The starting design is a 70-residue minibinder whose N-terminal loop and three helices lie against strands and loops of elongation factor 1-beta from Halorubrum lacusprofundi.

Target sequence: MGDVAAKIKVMPNSPDIDLDDLQDRLEESLPQGAKIRGFQRDDVAFGLVALLPTVIVPDGAGGTEAVEEAFNEVDGVESVAVENVGRL

Starting binder sequence: NPHIPHIDQAALRRRVEGMSDEEFRRNKQKLERYVGLKPGALAGMSREEFIEQFPLLISYARNKEEAARQ

Backbone model:
Amino acid sequence: MGDVAAKIKVMPNSPDIDLDDLQDRLEESLPQGAKIRGFQRDDVAFGLVALLPTVIVPDGAGGTEAVEEAFNEVDGVESVAVENVGRL
Amino acid sequence: NPHIPHIDQAALRRRVEGMSDEEFRRNKQKLERYVGLKPGALAGMSREEFIEQFPLLISYARNKEEAARQ
């Protein structure tokens, strides 16, 4: 069993949020064993931009649930949704 | 149990009110594509109506994506 890669969409709650700062705070929020490999950004509308980190977690450790919970608790995050999941 | 959206309405209003009519129209078109609405579905929506409805529109897009993946 190898690692799992998940692309997770993180919707900010404000168009005024500092996206670089939010990325740093998402990285800091990660549970032990999880890593972020990179971020995509999705320009939604009206200045609102979604962040799409690709997260690597160990297979069999509950998948992405701990990461989703951690991201949801970061200040400025409106919602968190898993877009894609794949094995490495 | 869907999460009730909490968008910074003051920041949204500031952006919407600060836009030209062309920018507002273009951003409504971007949102139509994001949400999966028919082109022009939001065309008649005023700035005030839009500010009020924006969290619901974003919520609908997320819910459709979740349902389609299941």
């Amino acid at each position: 069993m190898g690692d799992v890669a998940a692309k997770i969409k993180v919707m900010p709650n404000s168009p005024d949020i500092d996206l670089d700062d939010l990325q740093d705070r998402l990285e800091e929020s990660l549970p032990q064993g999880a890593k972020i490999r990179g971020f995509q950004r999705d320009d939604v509308a009206f200045g609102l931009v979604a962040l799409l980190p690709t997260v690597i977690v160990p297979d069999g450790a509950g998948g992405t649930e701990a990461v989703e919970e951690a991201f949801n608790e970061v200040d400025g995050v409106e919602s968190v949704a898993v877009e894609n999941v794949g094995r490495l | 149990n869907p999460h009730i959206p909490h968008i910074d309405q003051a920041a949204l209003r500031r952006r919407v009110e600060g836009m030209s009519d062309e920018e507002f129209r273009r951003n409504k078109q971007k949102l139509e594509r994001y949400v999966g609405l028919k082109p022009g579905a939001l065309a008649g929506m005023s700035r005030e109506e839009f500010i009020e409805q924006f969290p619901l529109l974003i919520s609908y897009a997320r819910n459709k994506e979740e349902a389609a993946r299941q």

The binder's N-terminal loop runs past target Glu78 and Asn13, and its first helix meets target Pro15 and Asp16. Binder Val16, Met19, Phe24, Asn27 and Phe50 gather around Phe46, in a target loop, while the second and third helices reach the target's strands. All structures and binding effects described here are computed rather than measured. Each mutant is compared with its parent, the best design up to that point.

The first mutant carries R62Y, in the third helix, where the arginine rests against target Ser79. The takeaway is that predicted binding improves. Tyr62 keeps that contact, extends to target Met11 and Glu78, and hydrogen-bonds to the backbone of target Pro12, although binder Glu65 loses its salt bridge to target Lys9. A broad ring with a polar tip probably suits this partly nonpolar patch. The change is carried forward.

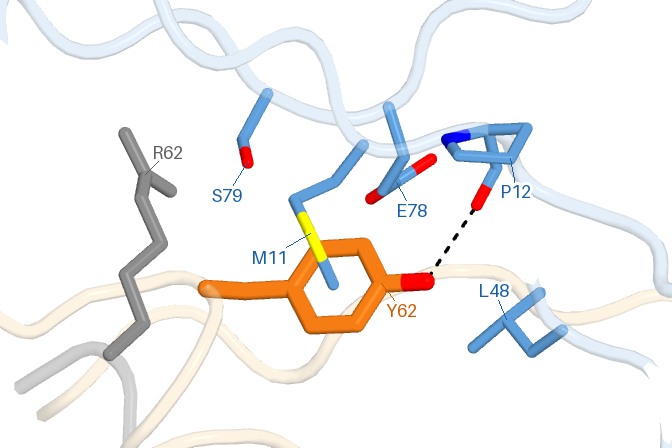
R62Y, with the old binder laid onto the new pose, the old side chain in gray, the new in orange, and target Met11, Pro12, Glu78 and Ser79 in blue. These views use one predicted model apiece and draw its polar contacts as dashes; the text counts only contacts that most of the models share.

R14V replaces a first-helix arginine that pairs with target Asp16, and Y62A removes the ring lying on target Met11, Glu78 and Ser79. Together they probably leave the binder holding the target less tightly. Neither new side chain keeps a steady contact, and the return of the bridge from binder Glu65 to target Lys9 apparently does not compensate. Either change could be responsible, and the parent is retained.

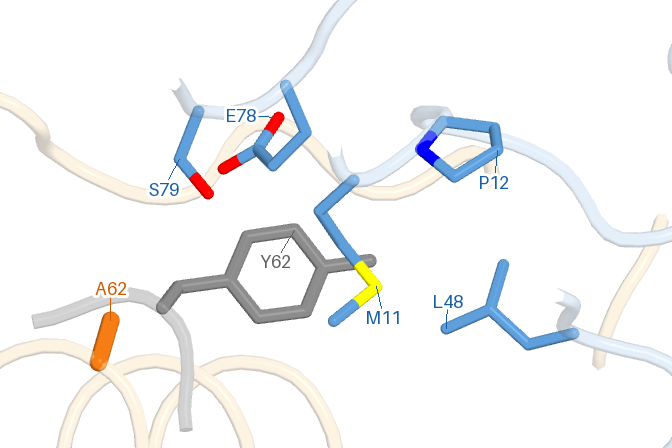
Y62A beside target Met11, Pro12, Glu78 and Ser79.

R15L and Y62L put leucine in place of the same tyrosine and of a first-helix arginine, which bridges to target Asp16, touches target Pro15 and Gly47, and hydrogen-bonds to the Pro15 backbone. With both in place, predicted engagement is far worse than the parent's. Leu15 retains only packing against target Pro15, and Leu62 just grazes target Ser79. Leucine's side chain has neither charge nor hydrogen-bonding groups, a plausible cost at both sites.

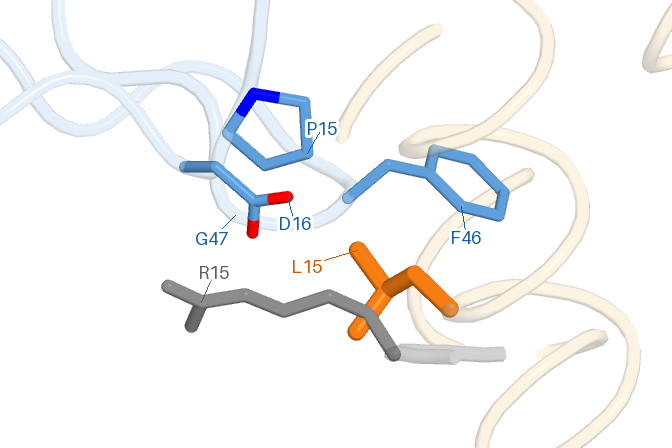
R15L beside target Pro15, Asp16, Phe46 and Gly47.

F50I and I58M both lie in the third helix, where Phe50 contacts target Phe46 and Ile58 scarcely reaches target Val44 and Leu48. For this pair, the computed verdict is favorable. Ile50 stays against Phe46, which binder Leu31 and Phe54 now also meet, and Met58 settles onto target Met11 and Val44, while binder Tyr62 gives up Met11. Methionine's longer, flexible chain may fill space that isoleucine leaves open, though its effect is not isolated. Both changes enter the parent.

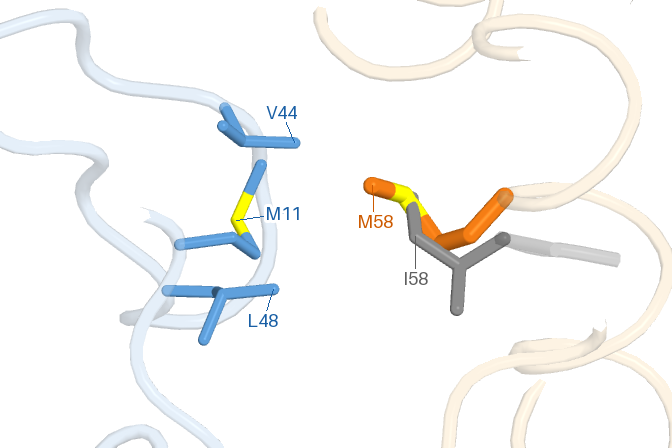
I58M beside target Met11, Val44 and Leu48.

R15Q alters the arginine that holds target Pro15 and Asp16, and K30I alters a second-helix lysine that pairs with target Asp43 and lies against target Ala45. The upshot is that modelled binding deteriorates. Gln15 touches target Pro15 and Phe46, and Ile30 only skims target Val44 and Ala45. The salt bridges at both sites are gone, which suggests that these target aspartates are best met by positive charge.

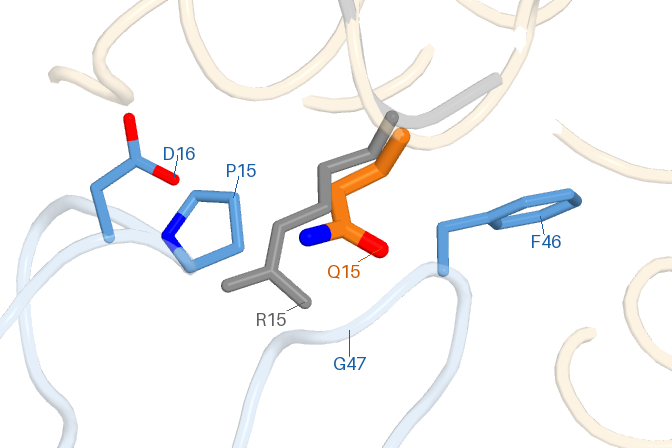
R15Q beside target Pro15, Asp16, Phe46 and Gly47.

E65S and R69V fall near the binder's C-terminus. Glu65 pairs with target Lys9 but sits close to the like-charged target Glu83, and Arg69 brushes target Val82. The mutant is expected to bind about as tightly as the parent, which is kept. Neither new residue holds a steady contact, so the lost attraction may be offset by relief from repulsion.

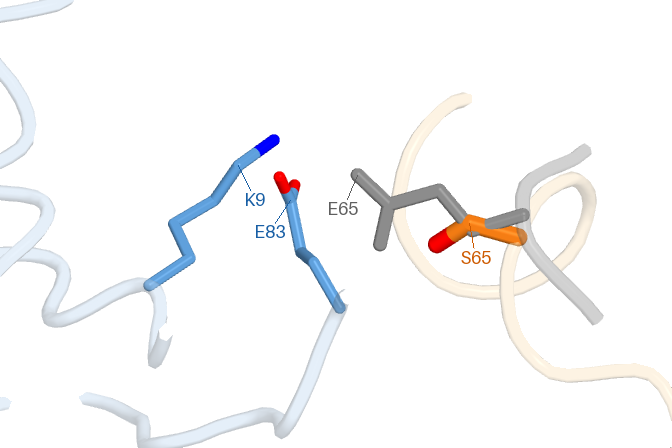
E65S beside target Lys9 and Glu83.

K28R exchanges basic residues at a second-helix position in marginal contact with target Phe46. With arginine in place, the target is predicted to be engaged about as well as before. The contact remains marginal and the charge is the same, which probably explains the indifference. The parent keeps its lysine.

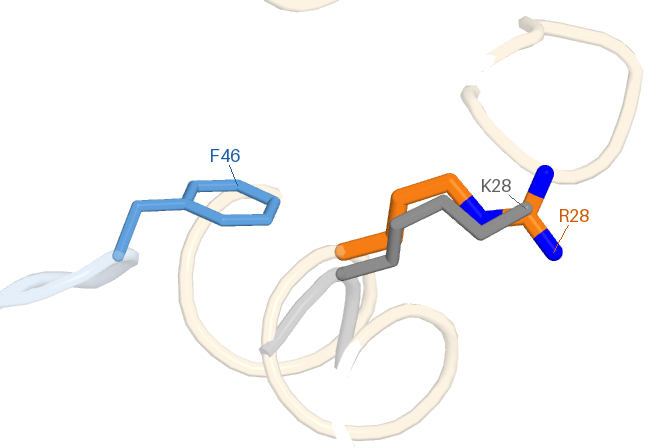
K28R beside target Phe46.

I7P affects the N-terminal loop, where the isoleucine leans on target Asn13. Here the predicted verdict on binding is unfavorable. Pro7 hardly reaches Asn13, although binder Arg15 regains contact with target Gly47. Besides offering less packing, proline may constrain a stretch in which the neighboring binder residues, His6 and Asp8, make backbone hydrogen bonds to the target.

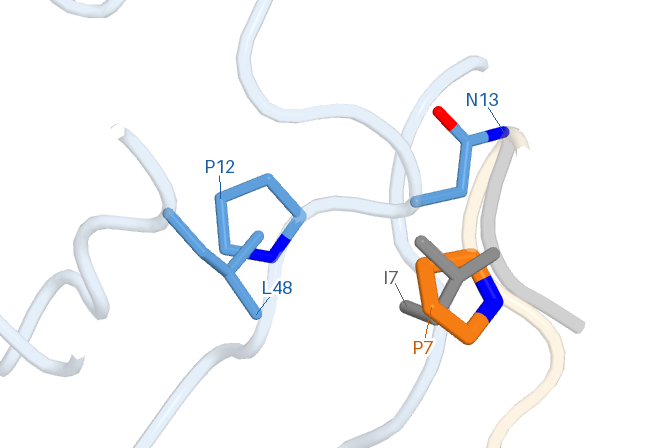
I7P beside target Pro12, Asn13 and Leu48.

P5F replaces a loop proline resting on target Glu78, and I50S replaces the isoleucine against target Phe46. The result is a large improvement in predicted binding. Phe5 spreads across target Met11, Glu78 and Ser79, and Ser50 still touches Phe46. Elsewhere, binder His3 and Arg69 gain hydrogen bonds to the backbones of target Glu78 and Val82, respectively. Binder Leu12 takes over from Leu31 against Phe46, and the bridge to target Lys9 is lost. The added aromatic surface is an attractive explanation, but the two changes cannot be separated, and both are carried forward.

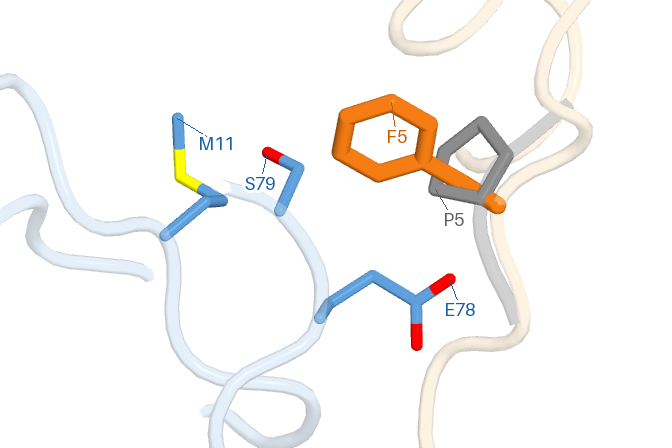
P5F beside target Met11, Glu78 and Ser79.

F5W enlarges the ring that now covers target Met11, Glu78 and Ser79. By prediction, it leaves the binder attached less tightly. Trp5 keeps Met11 and Glu78 but trades Ser79 for target Leu48. The bulkier indole seems to fit this patch less well than a phenyl ring, so Phe5 stays.

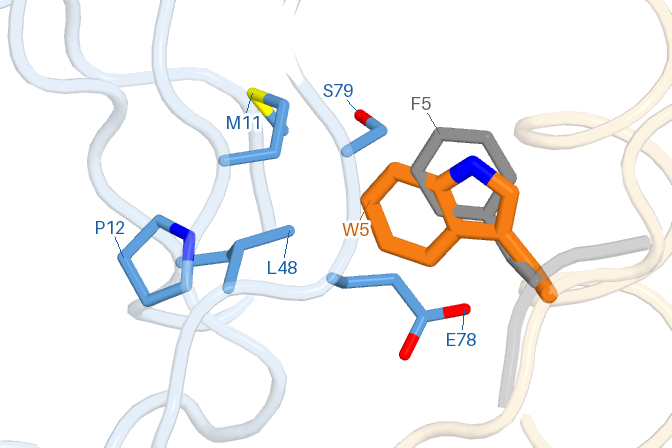
F5W beside target Met11, Leu48, Glu78 and Ser79.

I7L changes the loop residue against target Asn13, and F24W changes a second-helix ring against target Phe46. With these in place, modelled engagement roughly matches the parent's. Leu7 keeps Asn13 and adds target Glu78, whereas Trp24 only grazes Phe46 and binder Leu12 shifts from Phe46 to target Pro15. Binder Phe54 picks up target Val44 and Ala45. Gains and losses may cancel, and neither change is adopted.

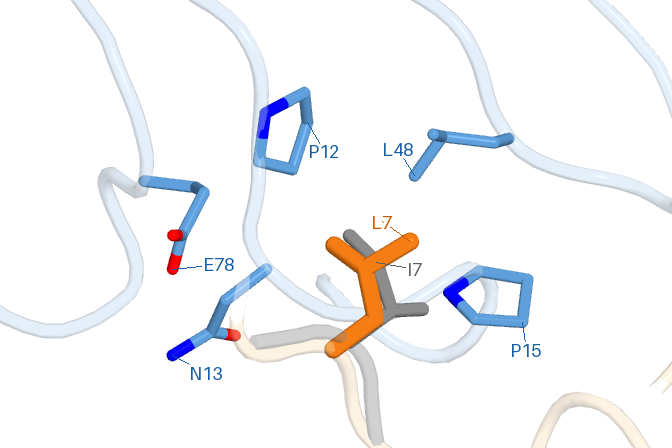
I7L beside target Pro12, Asn13, Pro15 and Glu78.

L31P alters a second-helix leucine in light contact with target Val44, Ala45 and Phe46, while F54K alters a third-helix ring seated on target Phe46 and Leu48. The computed verdict is strongly unfavorable. No reliable placement of the binder emerges, so new contacts cannot be described. On general grounds, proline could disrupt the helix, and lysine would bring charge into a nonpolar cluster.

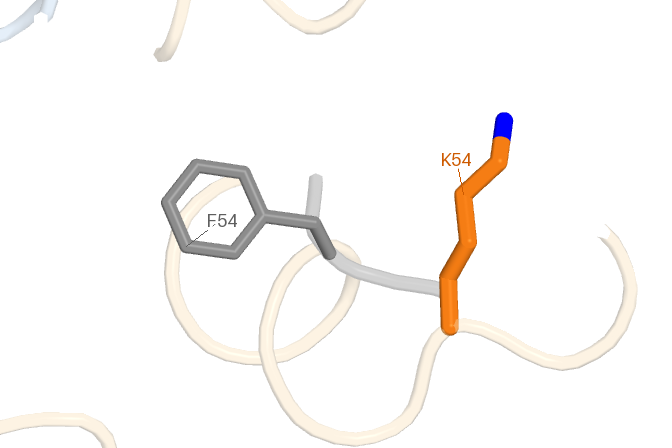
F54K, with the old binder laid onto the new pose and no target residue near enough to be drawn.

Y34V shortens a second-helix residue that hydrogen-bonds to target Lys9 and lies against target Val44. The takeaway is that predicted binding holds steady. Val34 preserves the Val44 contact without the hydrogen bond, which suggests that this bond contributes little. The parent is unchanged.

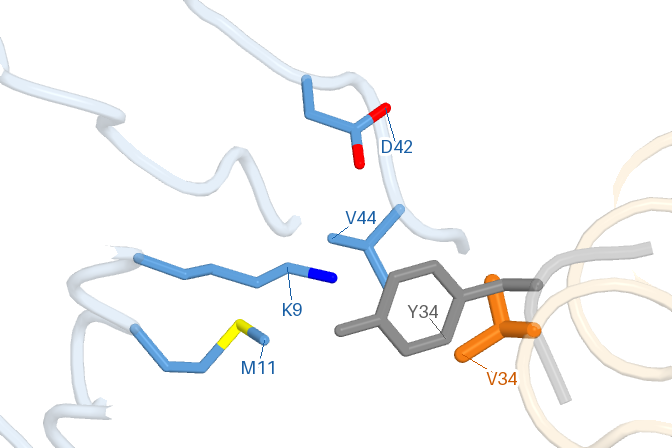
Y34V beside target Lys9, Met11, Asp42 and Val44.

V16M lengthens a first-helix residue touching target Phe46, and R69V removes the arginine now bonded to the backbone of target Val82. This mutant is expected to bind far less tightly. Val69 has no steady contact, and although Met16 still meets Phe46, binder Leu12 and Ser50 no longer do. Methionine may crowd the pocket, or the lost hydrogen bond may matter. R69V is tolerated alongside E65S, but in an earlier parent that lacks this bond, so that comparison cannot settle the question.

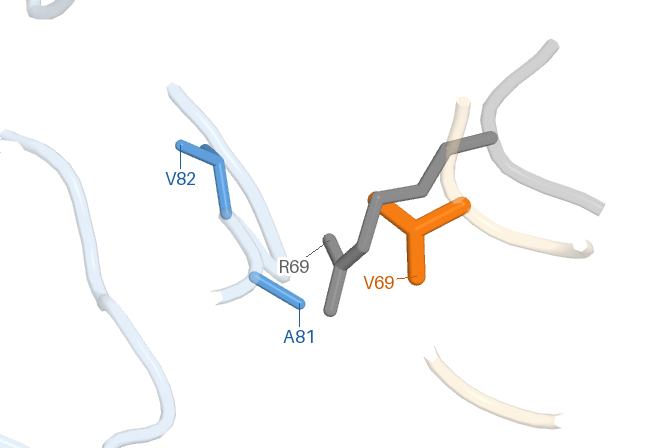
R69V beside target Ala81 and Val82, with the old binder laid onto the new pose.

R69K changes the same partner of the target Val82 backbone, this time alone. With lysine in place, the target is engaged, in the prediction, about as well as by the parent. Lys69 preserves the hydrogen bond, so either long, basic donor appears to serve. Arg69 is retained.

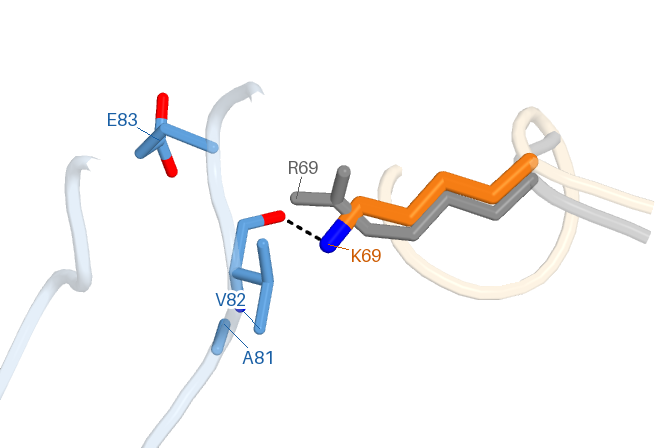
R69K beside target Ala81, Val82 and Glu83.

H6D places an acid at a loop position whose backbone hydrogen-bonds to target Glu78. The modelled verdict is neutral, and the change is not kept. Asp6 makes the same bond, presumably because a main-chain interaction depends little on which of these side chains is attached.

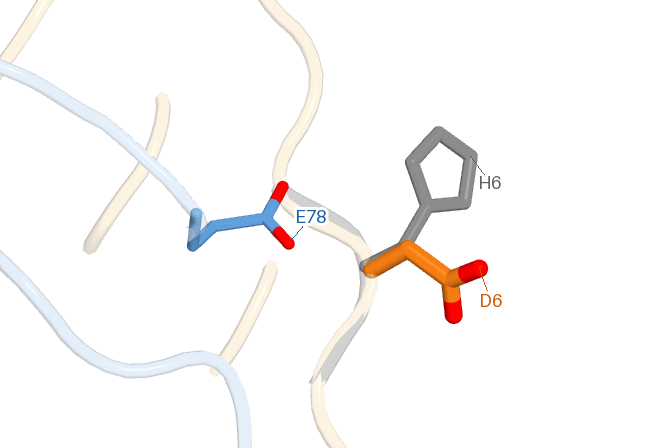
H6D beside target Glu78.

L57F and E66M lie in the third helix, where Leu57 has no lasting target contact and Glu66 just reaches target Ala81. Predicted binding stays about level. Phe57 remains out of contact and Met66 remains peripheral, which probably accounts for the result. Binder Phe54 gains target Ala45 and binder Glu65 again pairs with target Lys9, without evident benefit, and the parent stands.

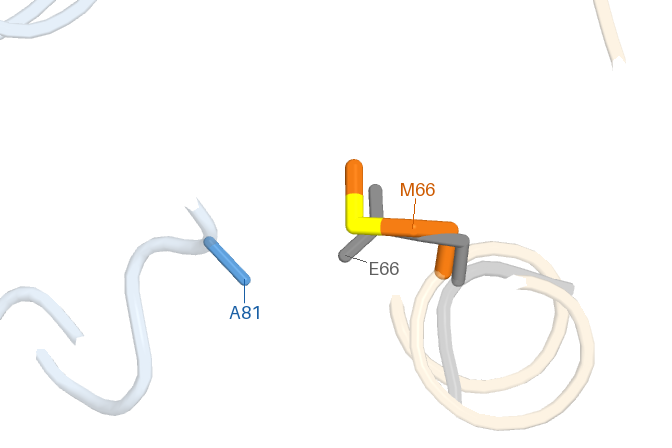
E66M beside target Ala81.

L12V trims a first-helix leucine against target Phe46, and K30R replaces the lysine that bridges to target Asp43 and touches target Ala45. The pair is predicted to leave the binder holding about as tightly, and is not adopted. Val12 contacts target Pro15 and Phe46, while Arg30 lies against Asp43 without a salt bridge. New packing of binder Arg15 and Leu31 on Phe46 may compensate, or that bridge may be dispensable.

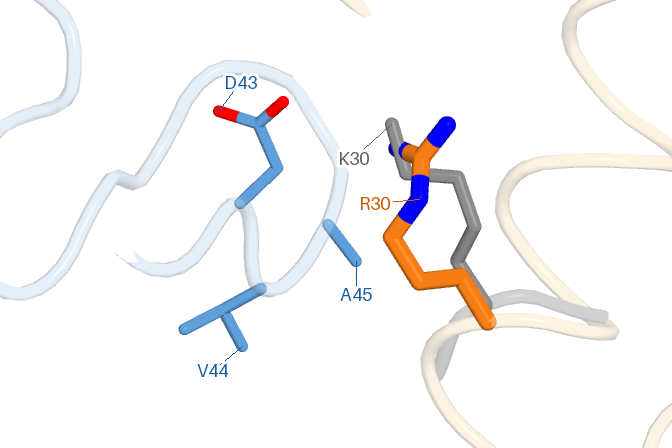
K30R beside target Asp43, Val44 and Ala45.

The best design overall is the mutant produced by P5F and I50S. It differs from the start by P5F, F50S, I58M and R62Y, has a confidently modelled interface, and is predicted to bind far better.

Final binder sequence: NPHIFHIDQAALRRRVEGMSDEEFRRNKQKLERYVGLKPGALAGMSREESIEQFPLLMSYAYNKEEAARQ

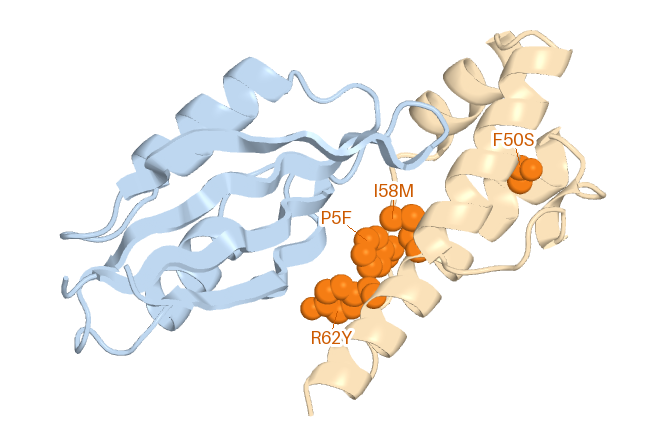
The whole final complex, with the target in pale blue, the binder in pale orange, and side chains that differ from the start as orange spheres.

The predictions favor a binder that covers the target's strands around Met11, Val44, Glu78 and Ser79 with aromatic or flexible nonpolar side chains: phenylalanine at binder position 5, methionine at 58 and tyrosine at 62. Of these, only the tyrosine is introduced alone, and in the final complex its packing is confined to Ser79. Target Phe46 is enclosed by a largely nonpolar set that includes binder Leu12, Val16, Met19, Phe24 and Phe54, with serine accepted at position 50. Around this packing, the favored designs keep arginines at binder positions 14 and 15 facing target Asp16, a basic residue at 30 near target Asp43, a long hydrogen-bond donor at 69 for the target Val82 backbone, and a branched aliphatic residue at 7 against target Asn13.

Binder positions 6, 28, 34, 57, 65 and 66 tolerate the changes tried. The predictions argue directly against tryptophan at 5 and proline at 7. Less certainly, because the evidence comes from paired changes, they also argue against removing the positive charges that face the target's aspartates, replacing the ring at 62 with an aliphatic side chain, and bringing extra length at 16, proline at 31 or charge at 54 into the surroundings of target Phe46.